# Tuning a minibinder against an Actinotalea excisionase family protein

The surface this binder covers is a patchwork of strands, loops and helices, with hydrophobic side chains lying among charged ones. It belongs to an excisionase family DNA-binding protein from Actinotalea sp. M2MS4P-6, and the sequence here may be just one domain.

Target sequence: MATSYNVVVDIGRVDPVTLDLDPLAEHHAVAAGTRYGTLELILTLPAEDLRQAASLGWSVVRAAGHEPQALTVMTTEDFDLRWGLEEPATITVREAANLLGVSPQAVRQRLDSGSLPGERRGRDWHLPRRVIVQLAGSPEVFSRQIRVRTFDDPSNAETAKRAPSQP

Starting binder, a 74-residue minibinder: MKEEFYIVAPSPKHYKDEEFRRAQERRLIKALRLARRRLGDDYDVEVIIKGLEFGPEDREFLRELERKLEEVLR

Computed backbone of the complex, before any changes:
Amino acid sequence: MATSYNVVVDIGRVDPVTLDLDPLAEHHAVAAGTRYGTLELILTLPAEDLRQAASLGWSVVRAAGHEPQALTVMTTEDFDLRWGLEEPATITVREAANLLGVSPQAVRQRLDSGSLPGERRGRDWHLPRRVIVQLAGSPEVFSRQIRVRTFDDPSNAETAKRAPSQP
Amino acid sequence: MKEEFYIVAPSPKHYKDEEFRRAQERRLIKALRLARRRLGDDYDVEVIIKGLEFGPEDREFLRELERKLEEVLR
Repeated sequence: MATSYNVVVDIGRVDPVTLDLDPLAEHHAVAAGTRYGTLELILTLPAEDLRQAASLGWSVVRAAGHEPQALTVMTTEDFDLRWGLEEPATITVREAANLLGVSPQAVRQRLDSGSLPGERRGRDWHLPRRVIVQLAGSPEVFSRQIRVRTFDDPSNAETAKRAPSQP
Repeated sequence: MKEEFYIVAPSPKHYKDEEFRRAQERRLIKALRLARRRLGDDYDVEVIIKGLEFGPEDREFLRELERKLEEVLR
């Protein structure tokens, strides 16, 4: 019976603008930068055990033309737990107050009136994080910008320094 | 001065399958969360989707993805 594994492979200093992940698309590959200026490939693949997952991950990355520098392998479940990648589904009154920019008392009043969604579990309220984030709207004071870039303009040389032309 | 952070994803031809699109979205969110944990709060993020050929359907998907990724950083 195959199990889902995450395989993280540091491939060294690779230019993210020129990186082509299509050879690894069937493994749901993404690449992410590291603090050290290298890129890590994050693959998800089924395997019978840890050893097979490591061997498959190594092989597919080399077949895609990259030289693995380091390898980290674990089940997808263990990966999610160890690396703290799951956000809580619910938050506390204090956390909701911080996100909404109001007092905890205001949050409790809105929970009591039903104007905020929440569930009482014992003596504590639990609010759905996604709903509270949506209600908080866009932050006005700062942004960590996410820019989704495409490479659909082969003639733009200055943009090409960061977004090269199509293959 | 903030460090620039890159996330790279496969080209849009693989997104024709809705199951692939949803799975890849989860992988992108996972990569972003990992980067946030490793780099902290002082980074700018660029998501690079190479080789995209844009139709109206792809643009809506990309806008929705961008919005979801911004929520993760919040």

All structures and changes in binding described here are computed, not measured. Each candidate makes one or two replacements in the incumbent, the best binder so far, and is compared with it. The first incumbent is the starting design, which cannot be placed on the target with confidence.

## 1. K2Q

K2Q is predicted to be neutral. It removes a positive charge from a loop at the binder's N-terminus, but the binding mode remains uncertain, so there are no contacts to compare. The starting design stays.

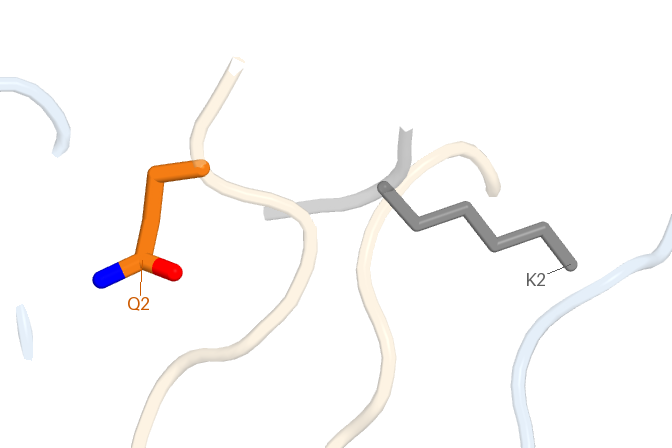
K2Q, with the old binder laid onto the new pose, has no target residue near enough to draw; close-ups show old side chains in gray, new ones in orange and target residues in blue. These views use one predicted model apiece and draw its polar contacts as dashes; the description keeps to bonds found in a majority of the models.

## 2. I48A and E71K

Together, I48A and E71K leave predicted affinity about the same. The small A48, in the binder's second strand, rests against target F151, while K71 in the second helix finds no lasting partner. Neither is kept.

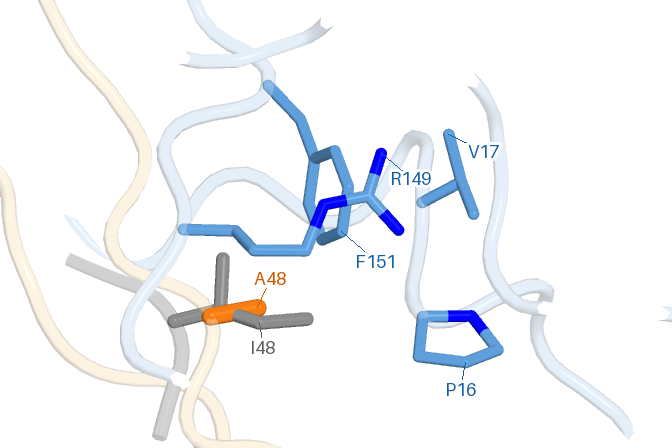
I48A beside target P16, V17, R149 and F151.

## 3. K2R

K2R is predicted to be tolerated, without any gain. The arginine preserves the loop's positive charge and lies near target R144, also positive. Like glutamine, it gives no reason to change the incumbent.

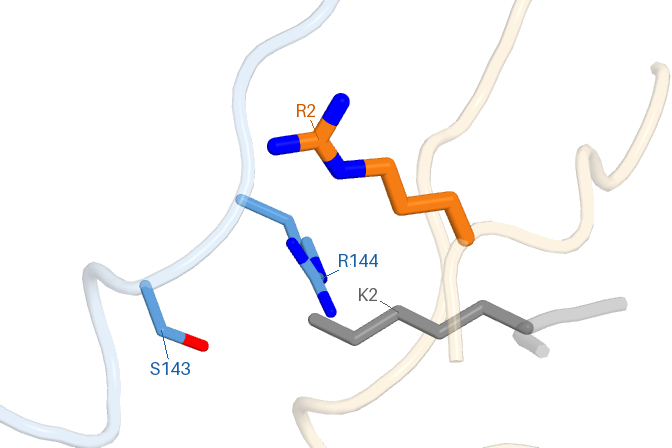
K2R near target S143 and R144.

## 4. R67N

Predicted affinity is essentially unchanged by R67N. A long, charged side chain in the second helix becomes short and neutral, and the binder still has no reliable placement. The replacement is dropped.

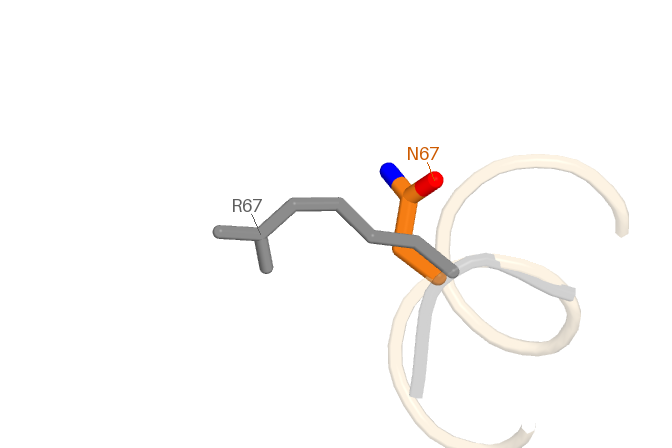
R67N, with the old binder laid onto the new pose and no target residue close enough to draw.

## 5. I48M and K50H

The pair I48M and K50H, both in the second strand, is predicted to be neutral. M48 lies against target P16 and V17. H50 hydrogen-bonds to the backbone of target V17 and L19 and touches T18 and F151. These plausible contacts bring no overall advantage, and the starting design remains.

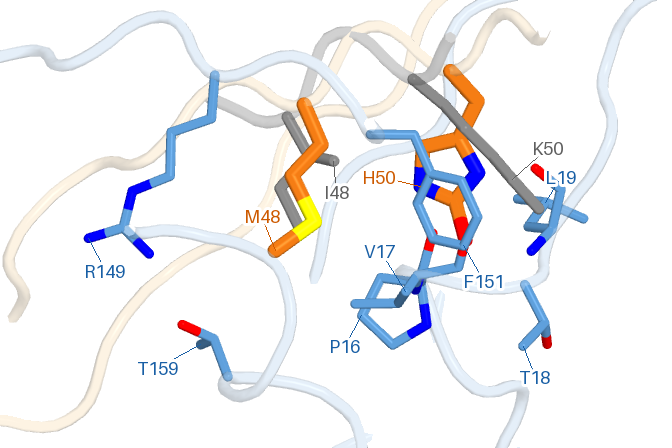
I48M and K50H among target P16, V17, T18, L19 and F151.

## 6. L34R and E70R

L34R with E70R is predicted to be strongly beneficial. Where the binder had no dependable pose, R34 in the first helix now forms a salt bridge with target E40 and lies against F79 and W83. R70, in the second helix, hydrogen-bonds to the backbone of target I146.

Arginine suits a site with an acid beside aromatic rings: its long stem can pack as leucine would, while its tip pairs with the charge. Because the replacements arrive together, neither can take sole credit. Both pass into the new incumbent.

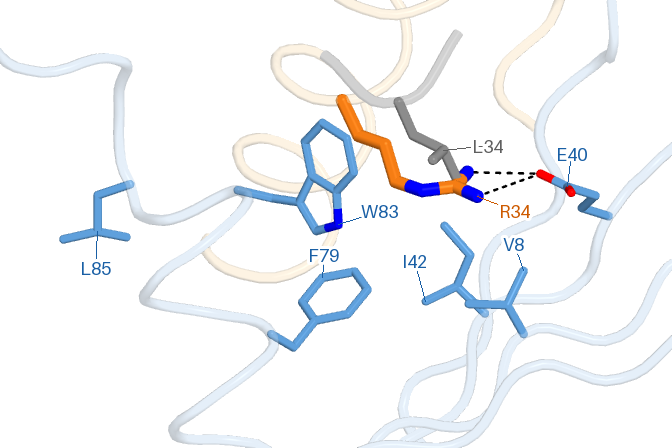
L34R with target E40, F79, W83 and L85.

## 7. R33A

R33A is predicted to be deleterious. In the first helix, R33 rests against target L85 and hydrogen-bonds to its backbone, whereas alanine only grazes target W83. Binder R37 also loses its salt bridge with target E87. This acidic target loop probably favors a long hydrogen-bond donor, and R33 stays.

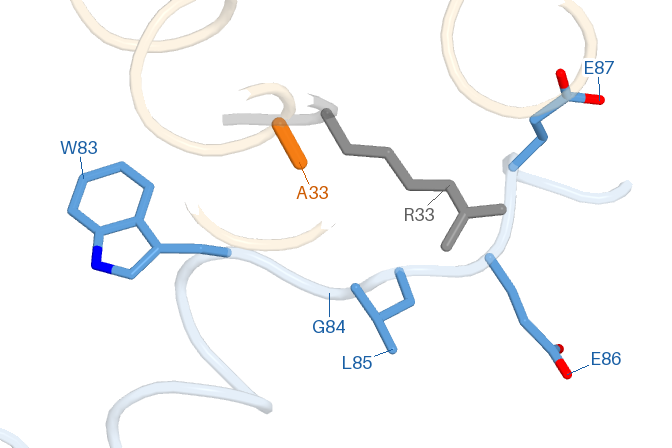
R33A beside the target stretch from W83 to E87.

## 8. A31L and F54Y

Predicted affinity decreases with A31L and F54Y. In the first helix, alanine only brushes target V30 and I42, while leucine packs against both, plus A32 and W83. Nearby, binder R27 exchanges hydrogen bonds to target N6 and the L43 backbone for one to the I42 backbone. In a binder loop, F54's packing against target T150 gives way to Y54's faint contact with D153.

Leucine may crowd the helix, or tyrosine's hydroxyl may displace the ring. The two effects cannot be separated, and both replacements are discarded.

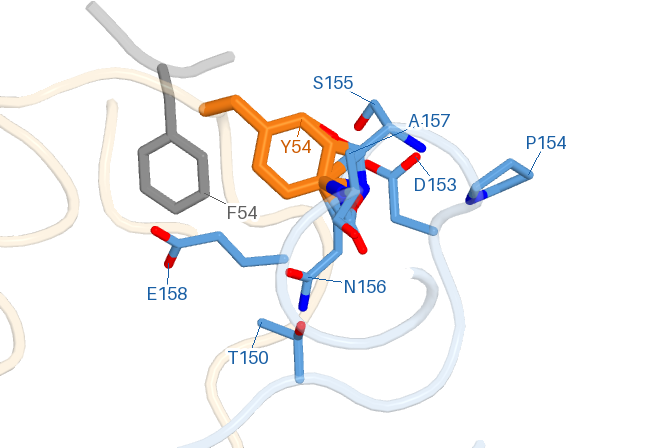
F54Y near target T150 and the stretch from D153 to E158.

## 9. L52K

L52K is predicted to stabilize the complex. At this loop position, both leucine and lysine make only glancing contact with target D152. Elsewhere, binder V47 gains packing against target V148, binder K2 approaches the like-charged target R144, and binder R37 and L73 lose contacts with target E87 and R144, respectively.

Lysine may suit the acidic surroundings better, though the contacts do not clearly explain the gain. K52 joins the incumbent.

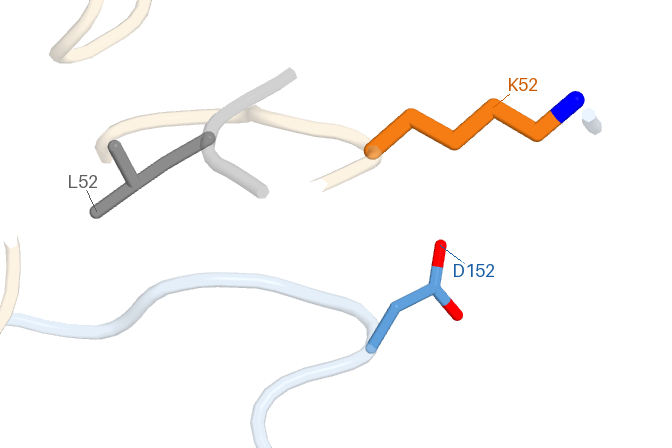
L52K near target D152, with the old binder laid onto the new pose.

## 10. K50Y

K50Y is predicted to be damaging. The second-strand lysine lightly touches target V17, T18, L19 and F151. Tyrosine packs against all of them, reaches P154 and A157, and hydrogen-bonds to the backbone of V17 and T18. This richer set of contacts does not account for the loss, and shows that more contact need not mean a better design. K50 stays.

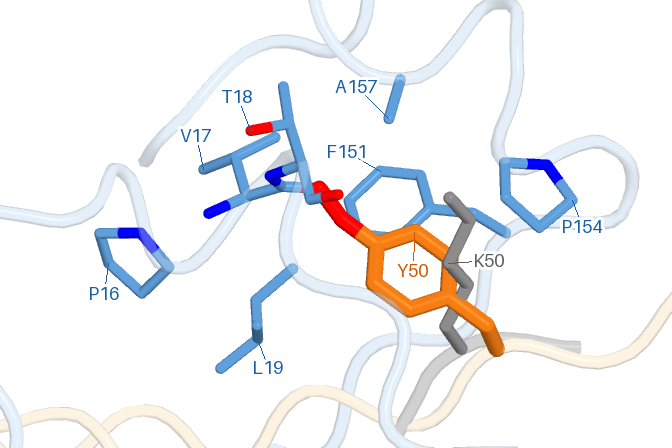
K50Y among target V17, T18, L19, F151, P154 and A157.

## 11. F20I and L32I

With F20I and L32I, both in the first helix, predicted affinity increases. F20 had rested against target A25 and H28, and L32 against target I146, yet neither isoleucine keeps a steady target contact. Instead, binder R27 settles against target H28 and T44, and binder Y15 hydrogen-bonds to the backbone of target A25. Binder S11 loses its hydrogen bonds to target D22, and binder K2 no longer sits near target R144.

The benefit may be indirect, through a reseating of the helix, and cannot be assigned to either replacement. Both are carried forward.

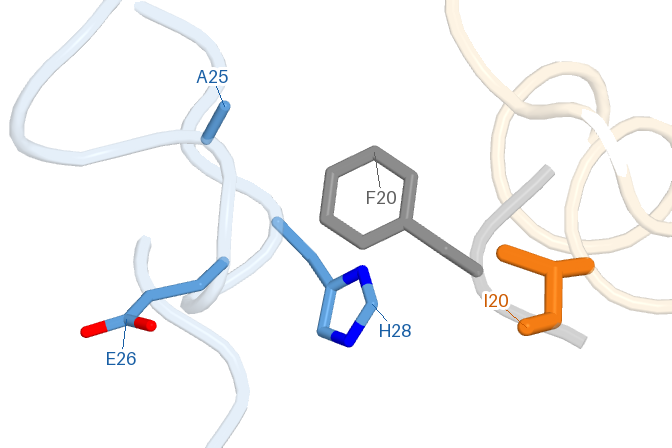
F20I near target A25, E26 and H28.

## 12. R36K

R36K is predicted to destabilize the complex. R36, in the first helix, sits near the like-charged target R144, while lysine has no persistent target contact. Removing that pairing might be expected to help, so the contacts leave this result unexplained. The incumbent keeps R36.

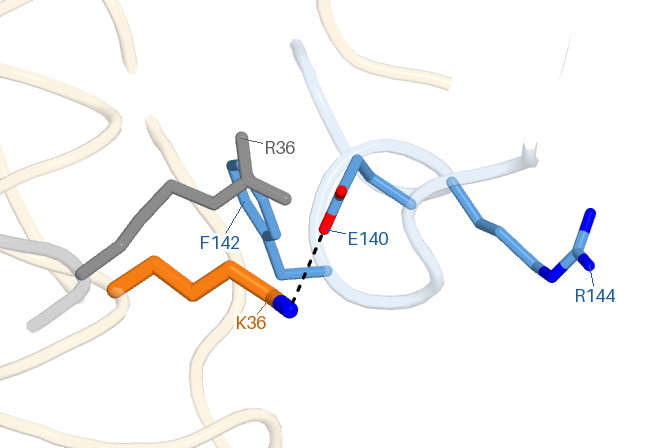
R36K near target E140, F142 and R144.

## 13. R38E and F54N

The combination of R38E and F54N is predicted to be deleterious. Both side chains at position 38, in the first helix, lie against target W83, but arginine's salt bridge with target E40 becomes an encounter between negative charges. N54 gives up the loop phenylalanine's packing against target T150, F151 and D152. The incumbent's salt bridge from binder K52 to target D22 also disappears. Charge repulsion and lost packing could each contribute, and neither replacement is kept.

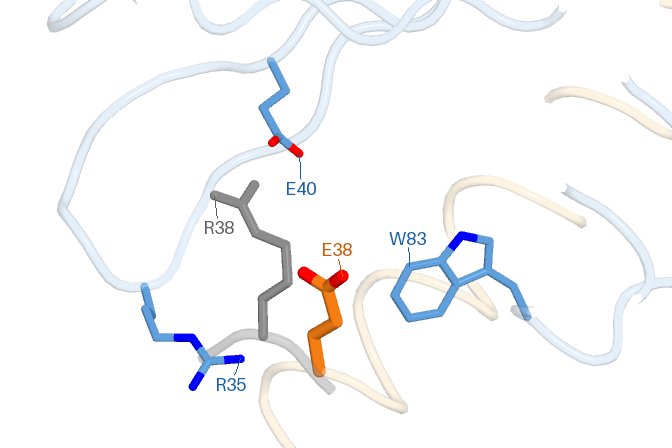
R38E with target R35, E40 and W83.

## 14. R27K and R36K

Predicted affinity decreases sharply with R27K and R36K. In the first helix, R27 packs against target H28 and T44. K27 instead packs against H28, V30 and I42, hydrogen-bonding to T44 and the backbone of H28 and I42. K36 touches target R144, while binder P10 and V47 lose their packing against target L21 and V148, respectively.

The loss exceeds that from R36K alone, which casts suspicion on position 27. The incumbent stands.

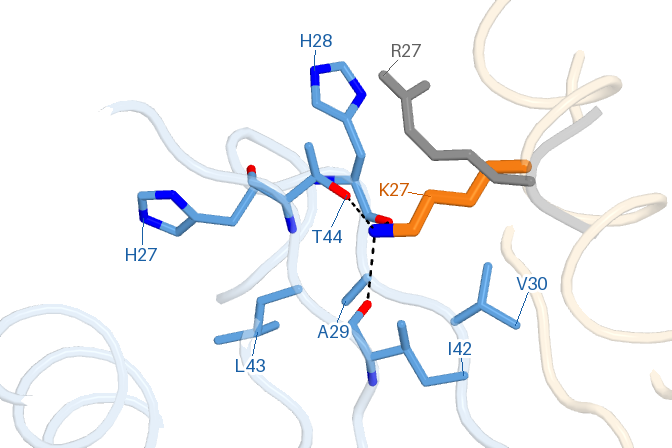
R27K among target H28, V30, I42 and T44.

## 15. R27K

By itself, R27K is predicted to be severely damaging. Lysine again lies against target V30 and I42 and hydrogen-bonds to T44 and the H28 backbone. Elsewhere, binder P10, A31 and R34 lose packing against target L21, V30 and F79, respectively.

Positive charge alone is evidently insufficient. Arginine's broad, flat tip may fit against target H28 and T44 in a way that helps seat the whole helix. R27 is retained.

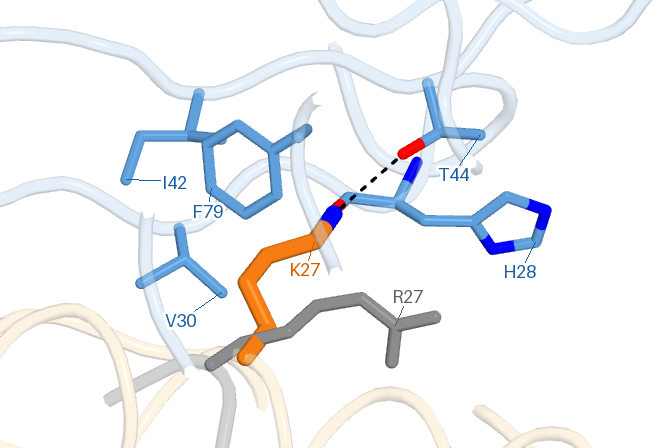
R27K with target H28, V30, I42, T44 and F79.

## 16. A35R

A35R is predicted to destabilize the complex greatly. Neither side chain at this first-helix position makes steady contact with the target. Even so, binder R27 loses its packing against target H28 and T44 and shifts to V30, and binder Y15 loses its hydrogen bond to target A25. A bulky, charged residue may disturb the binder's own packing and so move the helix. Alanine stays.

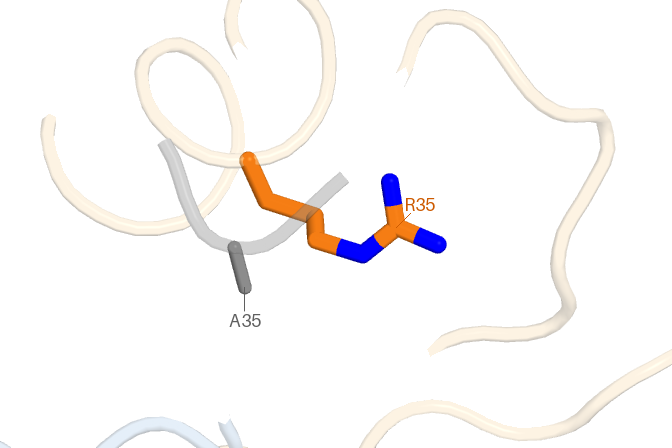
A35R, with no target residue close enough to draw.

## 17. E4D and R27D

E4D with R27D is predicted to be strongly deleterious. In the first strand, E4 only skims target R147 and S165, whereas D4 forms a salt bridge with R147. The short D27, however, merely grazes target H28 and V30, and binder Q24 and K30 lose packing against target H28 and D80, respectively. Although the replacements are not separated, the result agrees with a need for arginine's shape at position 27. Neither is adopted.

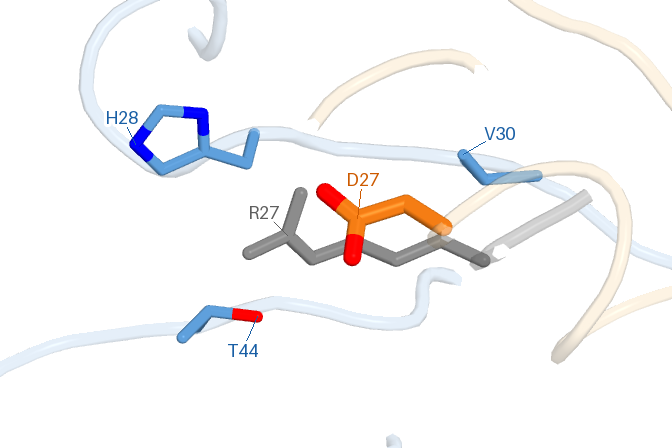
R27D near target H28, V30 and T44.

## The final design

The best design overall is candidate 11, which carries F20I, L32I, L34R, L52K and E70R. It has a confidently modelled interface and is predicted to bind far better than the start.

Final binder: MKEEFYIVAPSPKHYKDEEIRRAQERRLIKAIRRARRRLGDDYDVEVIIKGKEFGPEDREFLRELERKLREVLR

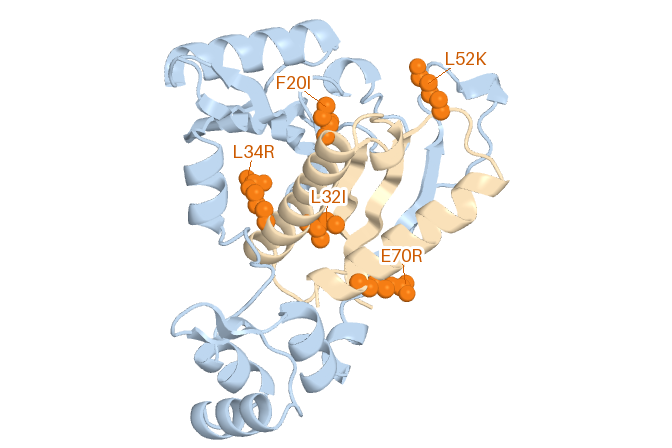
The whole final complex, with the target in pale blue, the binder in pale orange and side chains that differ from the start as orange spheres.

## What this target wants from a binder

The predictions favor a binder that pairs with the target's strands. Binder Y6 and V8 make backbone hydrogen bonds with target G33 and A31, while binder V45, V47 and I49 run alongside target Q145 to F151. Hydrophobic side chains surround these pairings: binder V8 and P10 on target L21, binder I48 and F54 on target F151, and binder L69 and L73 on target I146. These features come from the starting sequence, and most are untested individually.

Along the first helix, the predictions favor long, basic side chains. Binder R34 and R38 pair with target E40 while resting on W83, and binder K30 and R33 meet the target acids D80, E86 and E87. Position 27 appears to need arginine specifically, against target H28 and T44, and arginine also beats lysine at 36. Elsewhere, the favored design has K52 facing target D22 and R70 reaching the backbone of target I146, with isoleucines at 20 and 32 that make no steady target contact.

The single replacements argue against lysine at 27 or 36, alanine at 33, arginine at 35 and tyrosine at 50. With less certainty, the paired ones argue against an acid at 27 or 38, extra bulk at 31 and giving up F54. Throughout, the predictions favor preserving the fit of the whole interface over adding contacts at any one position.